# Antibody Fv designs against a HicA family toxin

An arginine on a strand, with basic loops nearby, marks this site on a type II toxin-antitoxin HicA family toxin from a Deltaproteobacteria bacterium. The site also takes in helices and a loop bearing hydrophobic side chains. All structures and outcomes here are model predictions, so experiments might show something different.

Target sequence: MARLTTSHAEKIAAKLGITPEKGRKHERVYIRWAGKIIASYGLRRGSRELSHDYVVSQIFITIRQAMDLARCPTSRDEYFETLRMHGHIPRE

Starting Fv: VH: EVQLVESGGGLVKPGGSLRLSCAASGFTFSEDQMNWVRQAPGKGLEWVGRIREKPISNPTDYAAPVKGRFTISRDDSKNTLYLQMNSLKSEDTAVYYCTTPPQPDDDGGGKQYWGQGTLVTVSS VL: QSVLTQPPSVSGAPGQRVTISCTGSSSKKGLGDVVYWYQQLPGTAPKLIIYGNNNRPSGVPDRFSASKSGPSASLAITGLQAEDEADYYCQSYDLRPSYSEVFGTGTKVTVL

Computed backbone of the complex, before any changes:
Amino acid sequence: MARLTTSHAEKIAAKLGITPEKGRKHERVYIRWAGKIIASYGLRRGSRELSHDYVVSQIFITIRQAMDLARCPTSRDEYFETLRMHGHIPRE
Amino acid sequence: EVQLVESGGGLVKPGGSLRLSCAASGFTFSEDQMNWVRQAPGKGLEWVGRIREKPISNPTDYAAPVKGRFTISRDDSKNTLYLQMNSLKSEDTAVYYCTTPPQPDDDGGGKQYWGQGTLVTVSS
Amino acid sequence: QSVLTQPPSVSGAPGQRVTISCTGSSSKKGLGDVVYWYQQLPGTAPKLIIYGNNNRPSGVPDRFSASKSGPSASLAITGLQAEDEADYYCQSYDLRPSYSEVFGTGTKVTVL
């Protein structure tokens, strides 16, 4: 029953130190590594709280990992390590 | 109004090649992931693959049965998605749909767009 | 490749409730975290009716609902109507070793 909300999607951007940018329809969060955009997701706001579960496939993590990133226990560095382990950024 | 229109389907012999196109309009194509989904006649839906948006340099992912034989590409200047199919097999016979990913809509619903599909028949 | 198993068919009289299960190929590790549901009317492209486990797109009647519990997901249709006669598919995804999506085997709903 885990569910990612607008609030979680906003907190993920904040945890990563990213200010959402104006896209053509919606704000977008661009995740950068070594100056390159490696992931992005749409941040949607509406008249009611919206599901953002789709975000997890766009940033390469599980819903649990996204919740942990949004709330507290997962740091920015731990998120990038997950991406490195999964081949989305270069290994050292 | 969002439209997705597939084309390029037809009859091809096993081992042959075919290129499908999906013309997109009514949204910012370059900022969205795009997918290919197929459905064999009388059968269920099967994911074929996806191509990610331009800002992350268009990485692709493929279903196991097509990996190495199919290539997804896009031309954002023409708002067109492509599926290059090589080494075709009879089990590739299907209607091929292009789709956007399911996403929430500002009005509190979800949105996903599908084309009407194009038929590919692989037959000797 | 992952497989999502659905019953081949379910049926009900008008006004009844029907449910459609969606279960992963391995017992406890089948579904990914997020499940989508699609309705496909005869001769048409599929239509998204549930996203993000339990959210309805605009225009989808509230008699459609869904839930997910562990390795299983369920779509429920209450107040069954003739126009609900269609094929229904669940969909989920895997992130490792590489990204992939998987549709369920499909369920034909018949209104008696």

Numbering is sequential along each chain, not by an antibody scheme. Binder residues are labelled heavy or light, and unlabelled residues belong to the target. Each design is built on, and compared with, the current lead.

## Design 1: heavy D106G, light Y51K, light N53I

Heavy D106 in CDR-H3 grazes K25, H26 and R44. Light Y51 in the framework rests on S51, and light N53 in CDR-L2 brushes A2 and D53. The variant is predicted to bind less tightly than the starting Fv, which remains the current lead. No reliable placement emerges, and the loss cannot be assigned to any one edit.

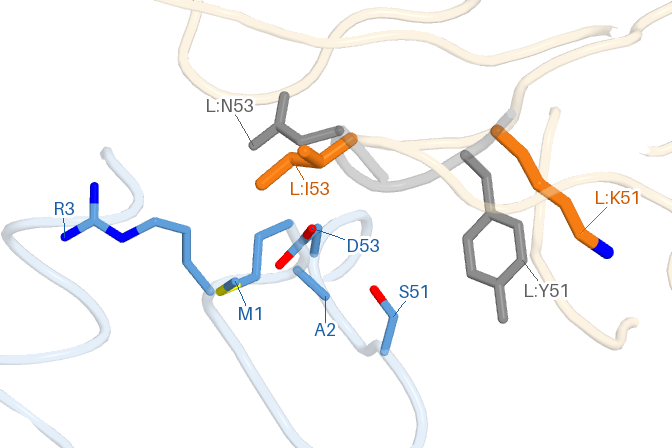
Light N53I and Y51K near R3, S51 and D53, with old side chains gray, new ones orange and target residues blue. In every panel, a dashed line is a polar contact in that particular model; only those that persist from model to model count as bonds in the text.

## Design 2: light N53E

Light N53, only just in reach of A2 and D53, now changes alone. Predicted affinity improves, and the edit is kept. The glutamate lies against R3, where its greater length and negative charge probably suit the arginine.

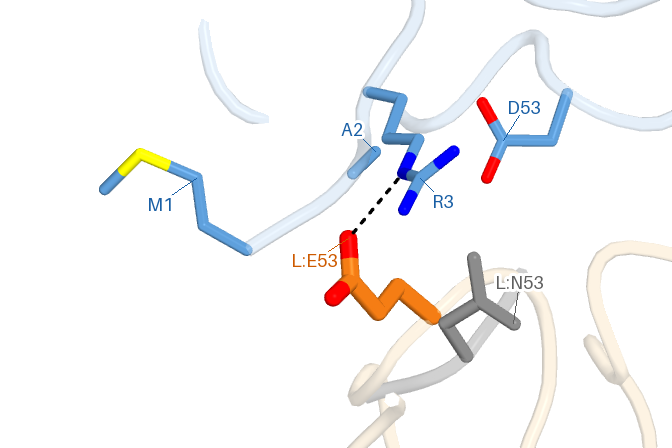
Light N53E with A2, R3 and D53.

## Design 3: heavy G109P, light R96Y, light S98R

In CDR-L3, light R96 hydrogen-bonds to H86 and leans on it. Heavy G109 and light S98 have no lasting target contact. Computed binding moves upward, and all three edits carry forward. Light Y96 keeps both interactions with H86, while the other new residues stay clear. Elsewhere, heavy E31 gains R28 and heavy Q103 gains Y54. An aromatic partner for H86 or a stiffer CDR-H3 could help, but neither is isolated.

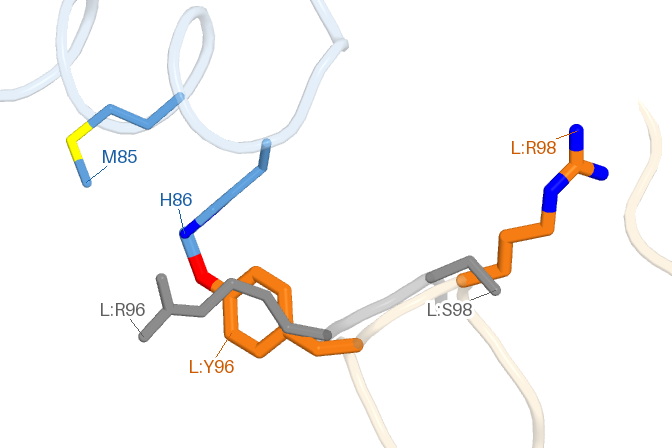
Light R96Y and S98R with M85 and H86.

## Design 4: light G52R

Light G52 in CDR-L2 makes glancing contact with D53. With arginine in place, the binder is predicted to fall far short of the current lead. The model cannot settle on a complex. The spot may be too cramped for arginine, or the loop may need glycine's backbone freedom.

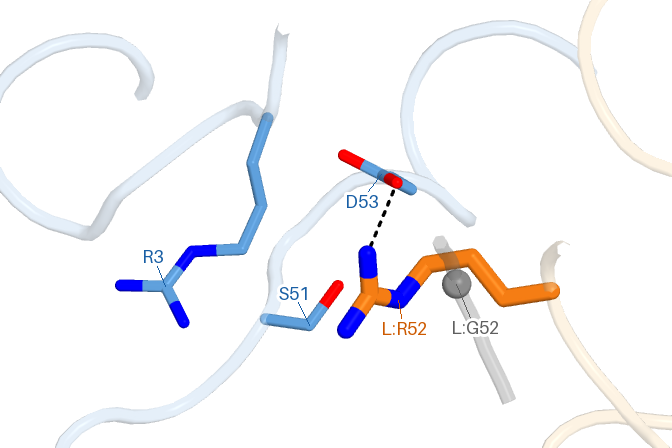
Light G52R with R3, S51 and D53.

## Design 5: light Y93V

Light Y93 in CDR-L3 sits against S57 on a target helix. The variant is predicted to bind less tightly than the current lead. Valine makes no lasting contact and is probably too short to reach the helix. A new salt bridge from light E53 to R3 does not compensate.

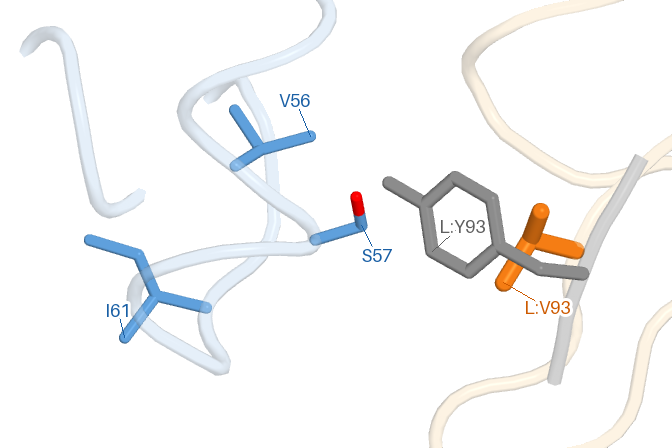
Light Y93V with V56, S57 and I61.

## Design 6: heavy E53L

Heavy E53 in CDR-H2 forms a salt bridge with R28 and a hydrogen bond with S40. Predicted affinity drops sharply against the current lead. No dependable pose is found. Leucine can make neither interaction, so it likely leaves this polar strand surface without a partner.

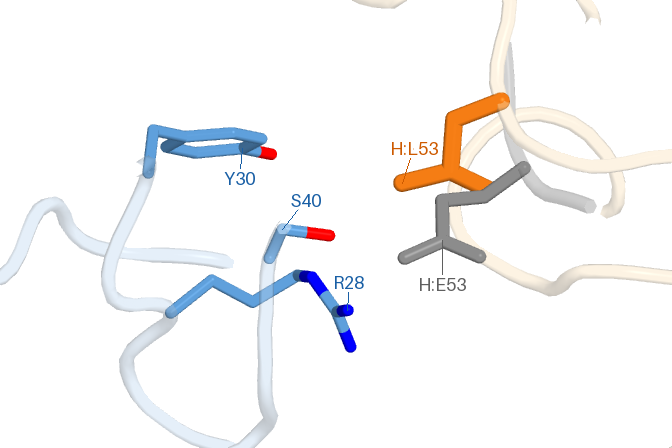
Heavy E53L with R28, Y30 and S40.

## Design 7: light Y99L

Light Y99 in CDR-L3 only skims S57. Computed binding goes up, and the edit joins the current lead. Leucine nestles against S57 and F60, suggesting that a branched hydrophobe fits here better than a broad ring. Light E53 gains a salt bridge to R3 but nears the like-charged D53. Heavy E31 loses R28, and heavy R52 loses its hydrogen bond to the Q58 backbone.

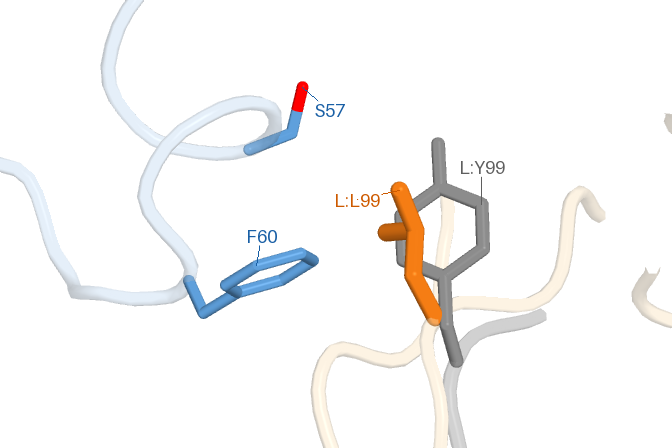
Light Y99L with S57 and F60.

## Design 8: light E53N, light Y96F, light L99Y

Light E53 pairs with R3 close to D53, light Y96 lies on H86, and light L99 meets S57 and F60. With these edits, the binder is expected to underperform the current lead. Light N53 merely brushes M1, light Y99 misses F60, and light F96 retains H86. Undoing two earlier gains plausibly explains the decline, leaving the phenylalanine's own effect unknown.

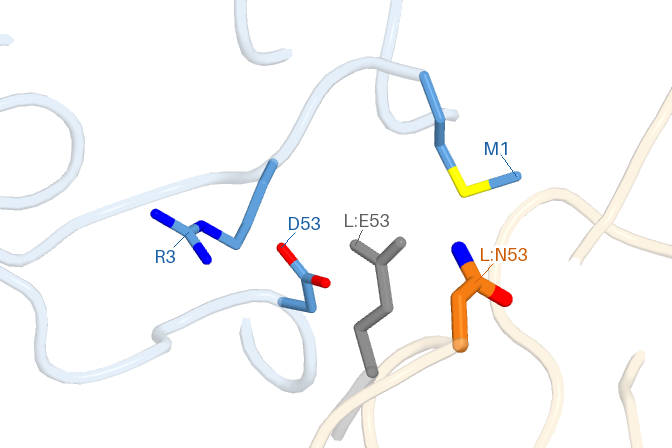
Light E53N with M1, R3 and D53.

## Design 9: heavy P55E, light Y93D, light Y96P

Heavy P55 in CDR-H2 rests on Y30, light Y93 on S57 and light Y96 on H86. The variant is predicted to bind far less tightly than the current lead. Its placement is uncertain. Losing the aromatic rings or distorting CDR-L3 could contribute, but the edits cannot be separated.

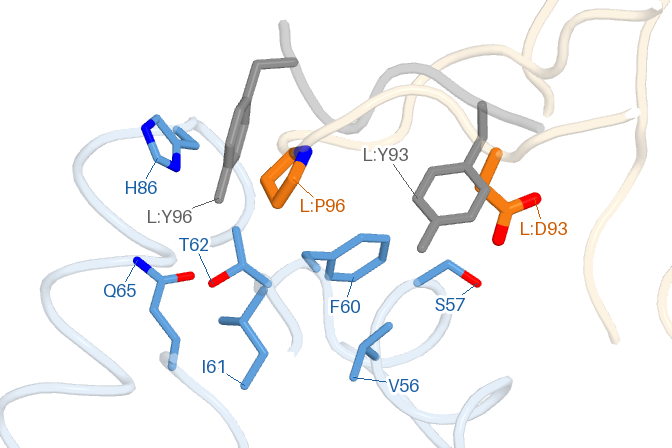
Light Y96P and Y93D, overlaid on the earlier design's pose, with S57, I61 and H86.

## Design 10: heavy E31G

Heavy E31 in CDR-H1 has only slight contact with R24. Predicted affinity rises, and the edit is retained. Glycine itself stays off the target. Heavy D105 gains a salt bridge to R28, heavy Q103 meets Y54 and light R98 reaches G87, while heavy P104 loses R44 and Y54 and heavy D106 loses H26. The benefit seems indirect, perhaps through a repositioned CDR-H3.

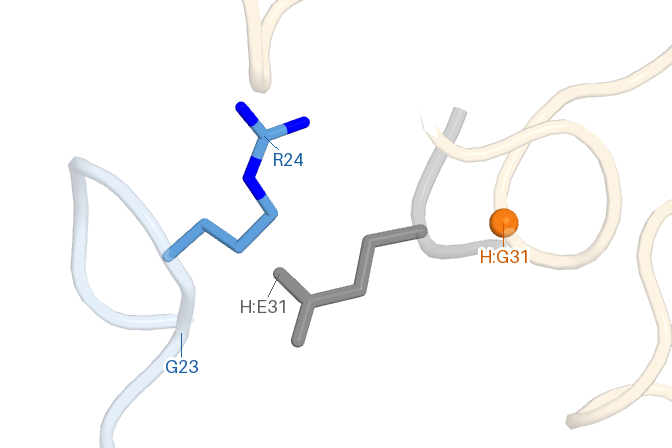
Heavy E31G with G23 and R24.

## Design 11: light L95P

Light L95 in CDR-L3 lies across F60, I61 and T62. Computed binding moves steeply downward from the current lead. Proline loses hold of this loop, and light R98 leaves G87. Hydrophobic packing here appears to outweigh the polar contacts that heavy R52 and heavy E53 regain.

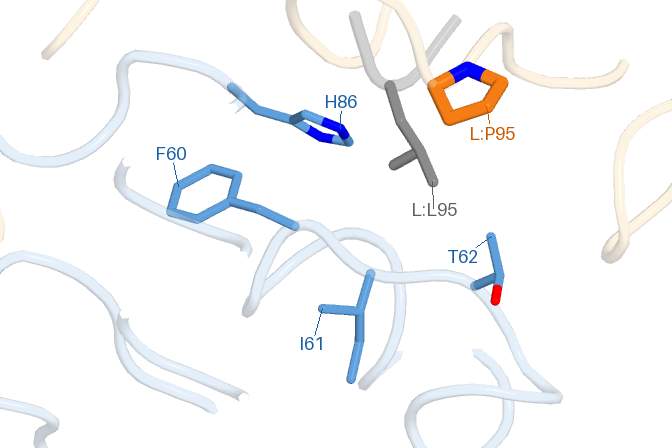
Light L95P with F60, I61, T62 and H86.

## Design 12: heavy I56H, heavy D105N, light Y96F

Heavy I56 in CDR-H2 covers I37 and A39, heavy D105 pairs with R28, and light Y96 contacts H86. The edited binder is predicted to outbind the current lead and replaces it. Heavy H56 keeps the strand contacts and adds a hydrogen bond to S40. Heavy N105 hydrogen-bonds to R28 and, through backbone, to H26. Light F96 spans M85 and H86. Each change could help, but none is tested alone.

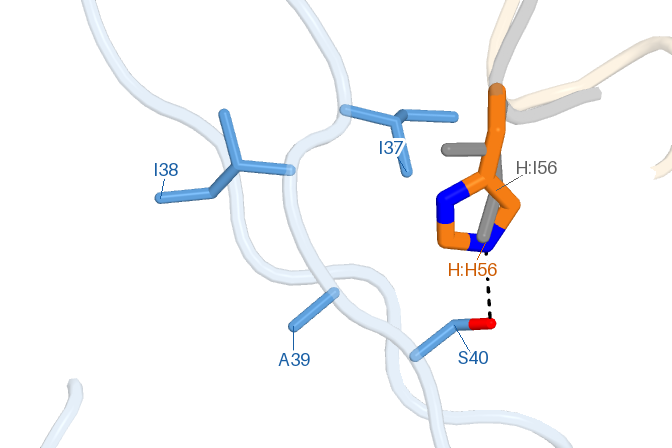
Heavy I56H with I37, A39 and S40.

## Design 13: light L95I

Light L95 now touches F60, I61, T62 and H86. The variant is predicted to bind less tightly than the current lead. Isoleucine gains a backbone hydrogen bond with H86 but loses T62, while light F96 loses M85 and light R98 loses G87. Branching nearer the backbone probably shifts the loop's fit.

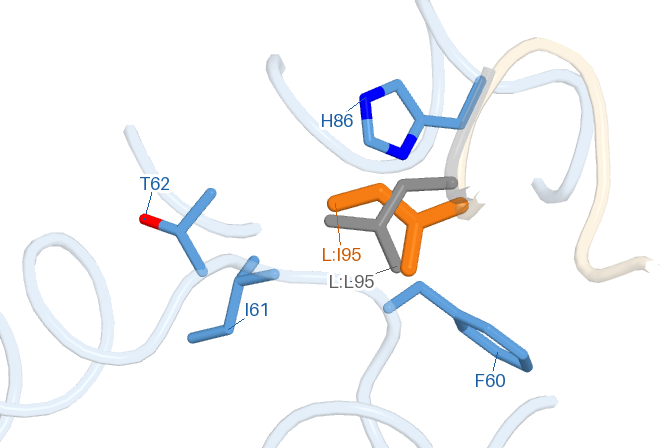
Light L95I with F60, I61, T62 and H86.

## Design 14: heavy P55G, light Y93F, light F96H

Heavy P55 grazes Y30 and I37, light Y93 meets S57, and light F96 lies on M85 and H86. Predicted affinity falls far below the current lead's. No trustworthy complex is obtained, so contacts cannot explain the loss. A looser CDR-H2, the missing hydroxyl and a more polar ring beside M85 are all candidates.

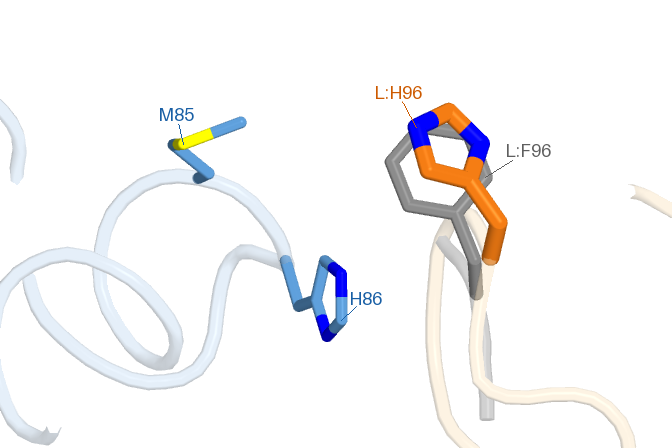
Light F96H with M85 and H86.

## Design 15: light L99T

Light L99 sits against F60. Computed binding drops a long way from the current lead. Threonine still touches F60, so the contacts alone do not explain the size of the fall. Being smaller and more polar, it may cover the ring less well.

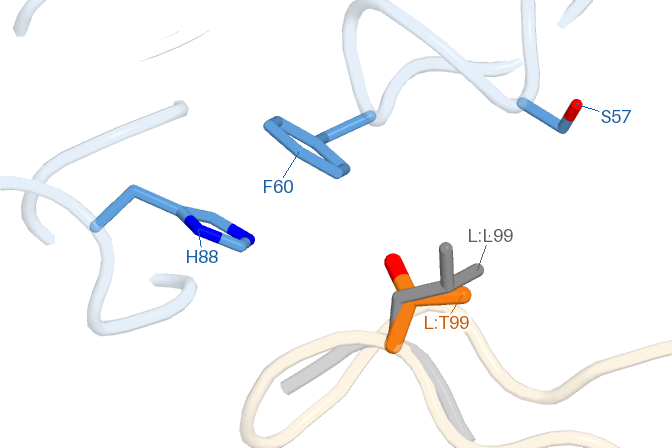
Light L99T with S57, F60 and H88.

## Design 16: light L95F

Light L95 bridges F60, I61, T62 and H86. With phenylalanine there, the binder is expected to trail the current lead badly. The ring keeps F60 and I61 but loses T62 and H86, and light F96 slips off M85. Together with proline and isoleucine, this suggests that shape matters here beyond hydrophobicity.

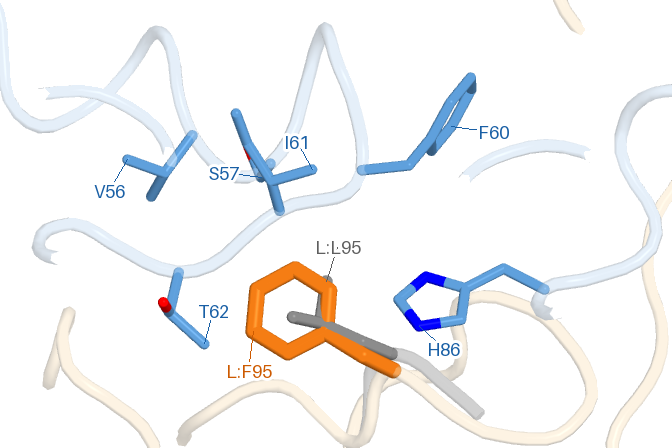
Light L95F with F60, I61, T62 and H86.

## Design 17: heavy P55A

Heavy P55 lightly brushes Y30 and I37. The variant is predicted to bind about as tightly as the current lead, which stays unchanged. Alanine makes the same faint contacts, so the proline ring seems dispensable.

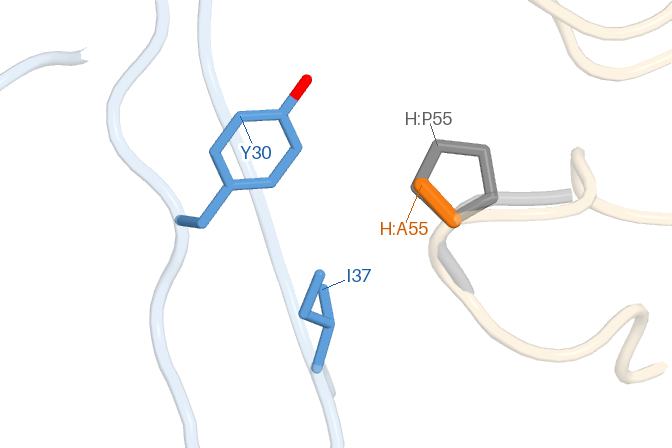
Heavy P55A with Y30 and I37.

## The best design

Design 12 is the best overall, with far better predicted binding than the starting Fv and a confidently modelled interface. It carries heavy E31G, I56H, D105N and G109P, and light N53E, R96F, S98R and Y99L.

Final Fv: VH: EVQLVESGGGLVKPGGSLRLSCAASGFTFSGDQMNWVRQAPGKGLEWVGRIREKPHSNPTDYAAPVKGRFTISRDDSKNTLYLQMNSLKSEDTAVYYCTTPPQPNDDGPGKQYWGQGTLVTVSS VL: QSVLTQPPSVSGAPGQRVTISCTGSSSKKGLGDVVYWYQQLPGTAPKLIIYGENNRPSGVPDRFSASKSGPSASLAITGLQAEDEADYYCQSYDLFPRLSEVFGTGTKVTVL

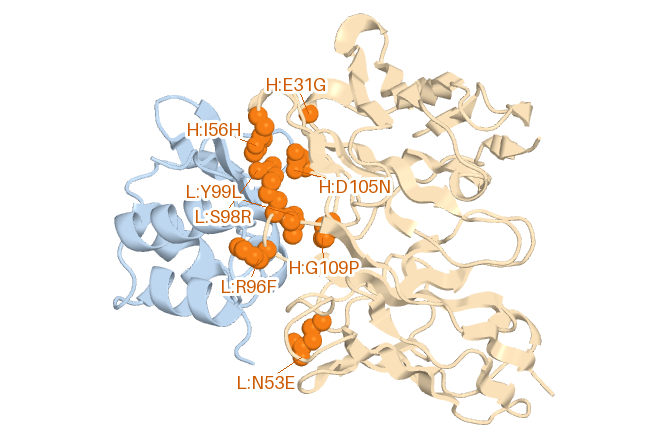
The final complex, with the target pale blue, the binder pale orange and side chains that differ from the start as orange spheres.

## What this target wants

The predictions favor a closely fitted CDR-L3: leucine at light 95 against F60, I61, T62 and H86, leucine at light 99 against F60, and tyrosine at light 93 on S57. Light F96 covers M85 and H86, and light R98 hydrogen-bonds to G87 and H88, though neither edit is isolated.

On the strands and basic loops, they favor polar partners: heavy H56 at S40, heavy N105 at R28 and heavy D107 at K25, with support from the modelled contacts rather than single edits. Glutamate is preferred to leucine at heavy 53 and to asparagine at light 53, although neither salt bridge persists in the final model. Glycine suits heavy 31, and heavy 55 accepts proline or alanine.

The predictions argue against arginine in place of light G52, valine at light 93, threonine at light 99, and proline, isoleucine or phenylalanine at light 95.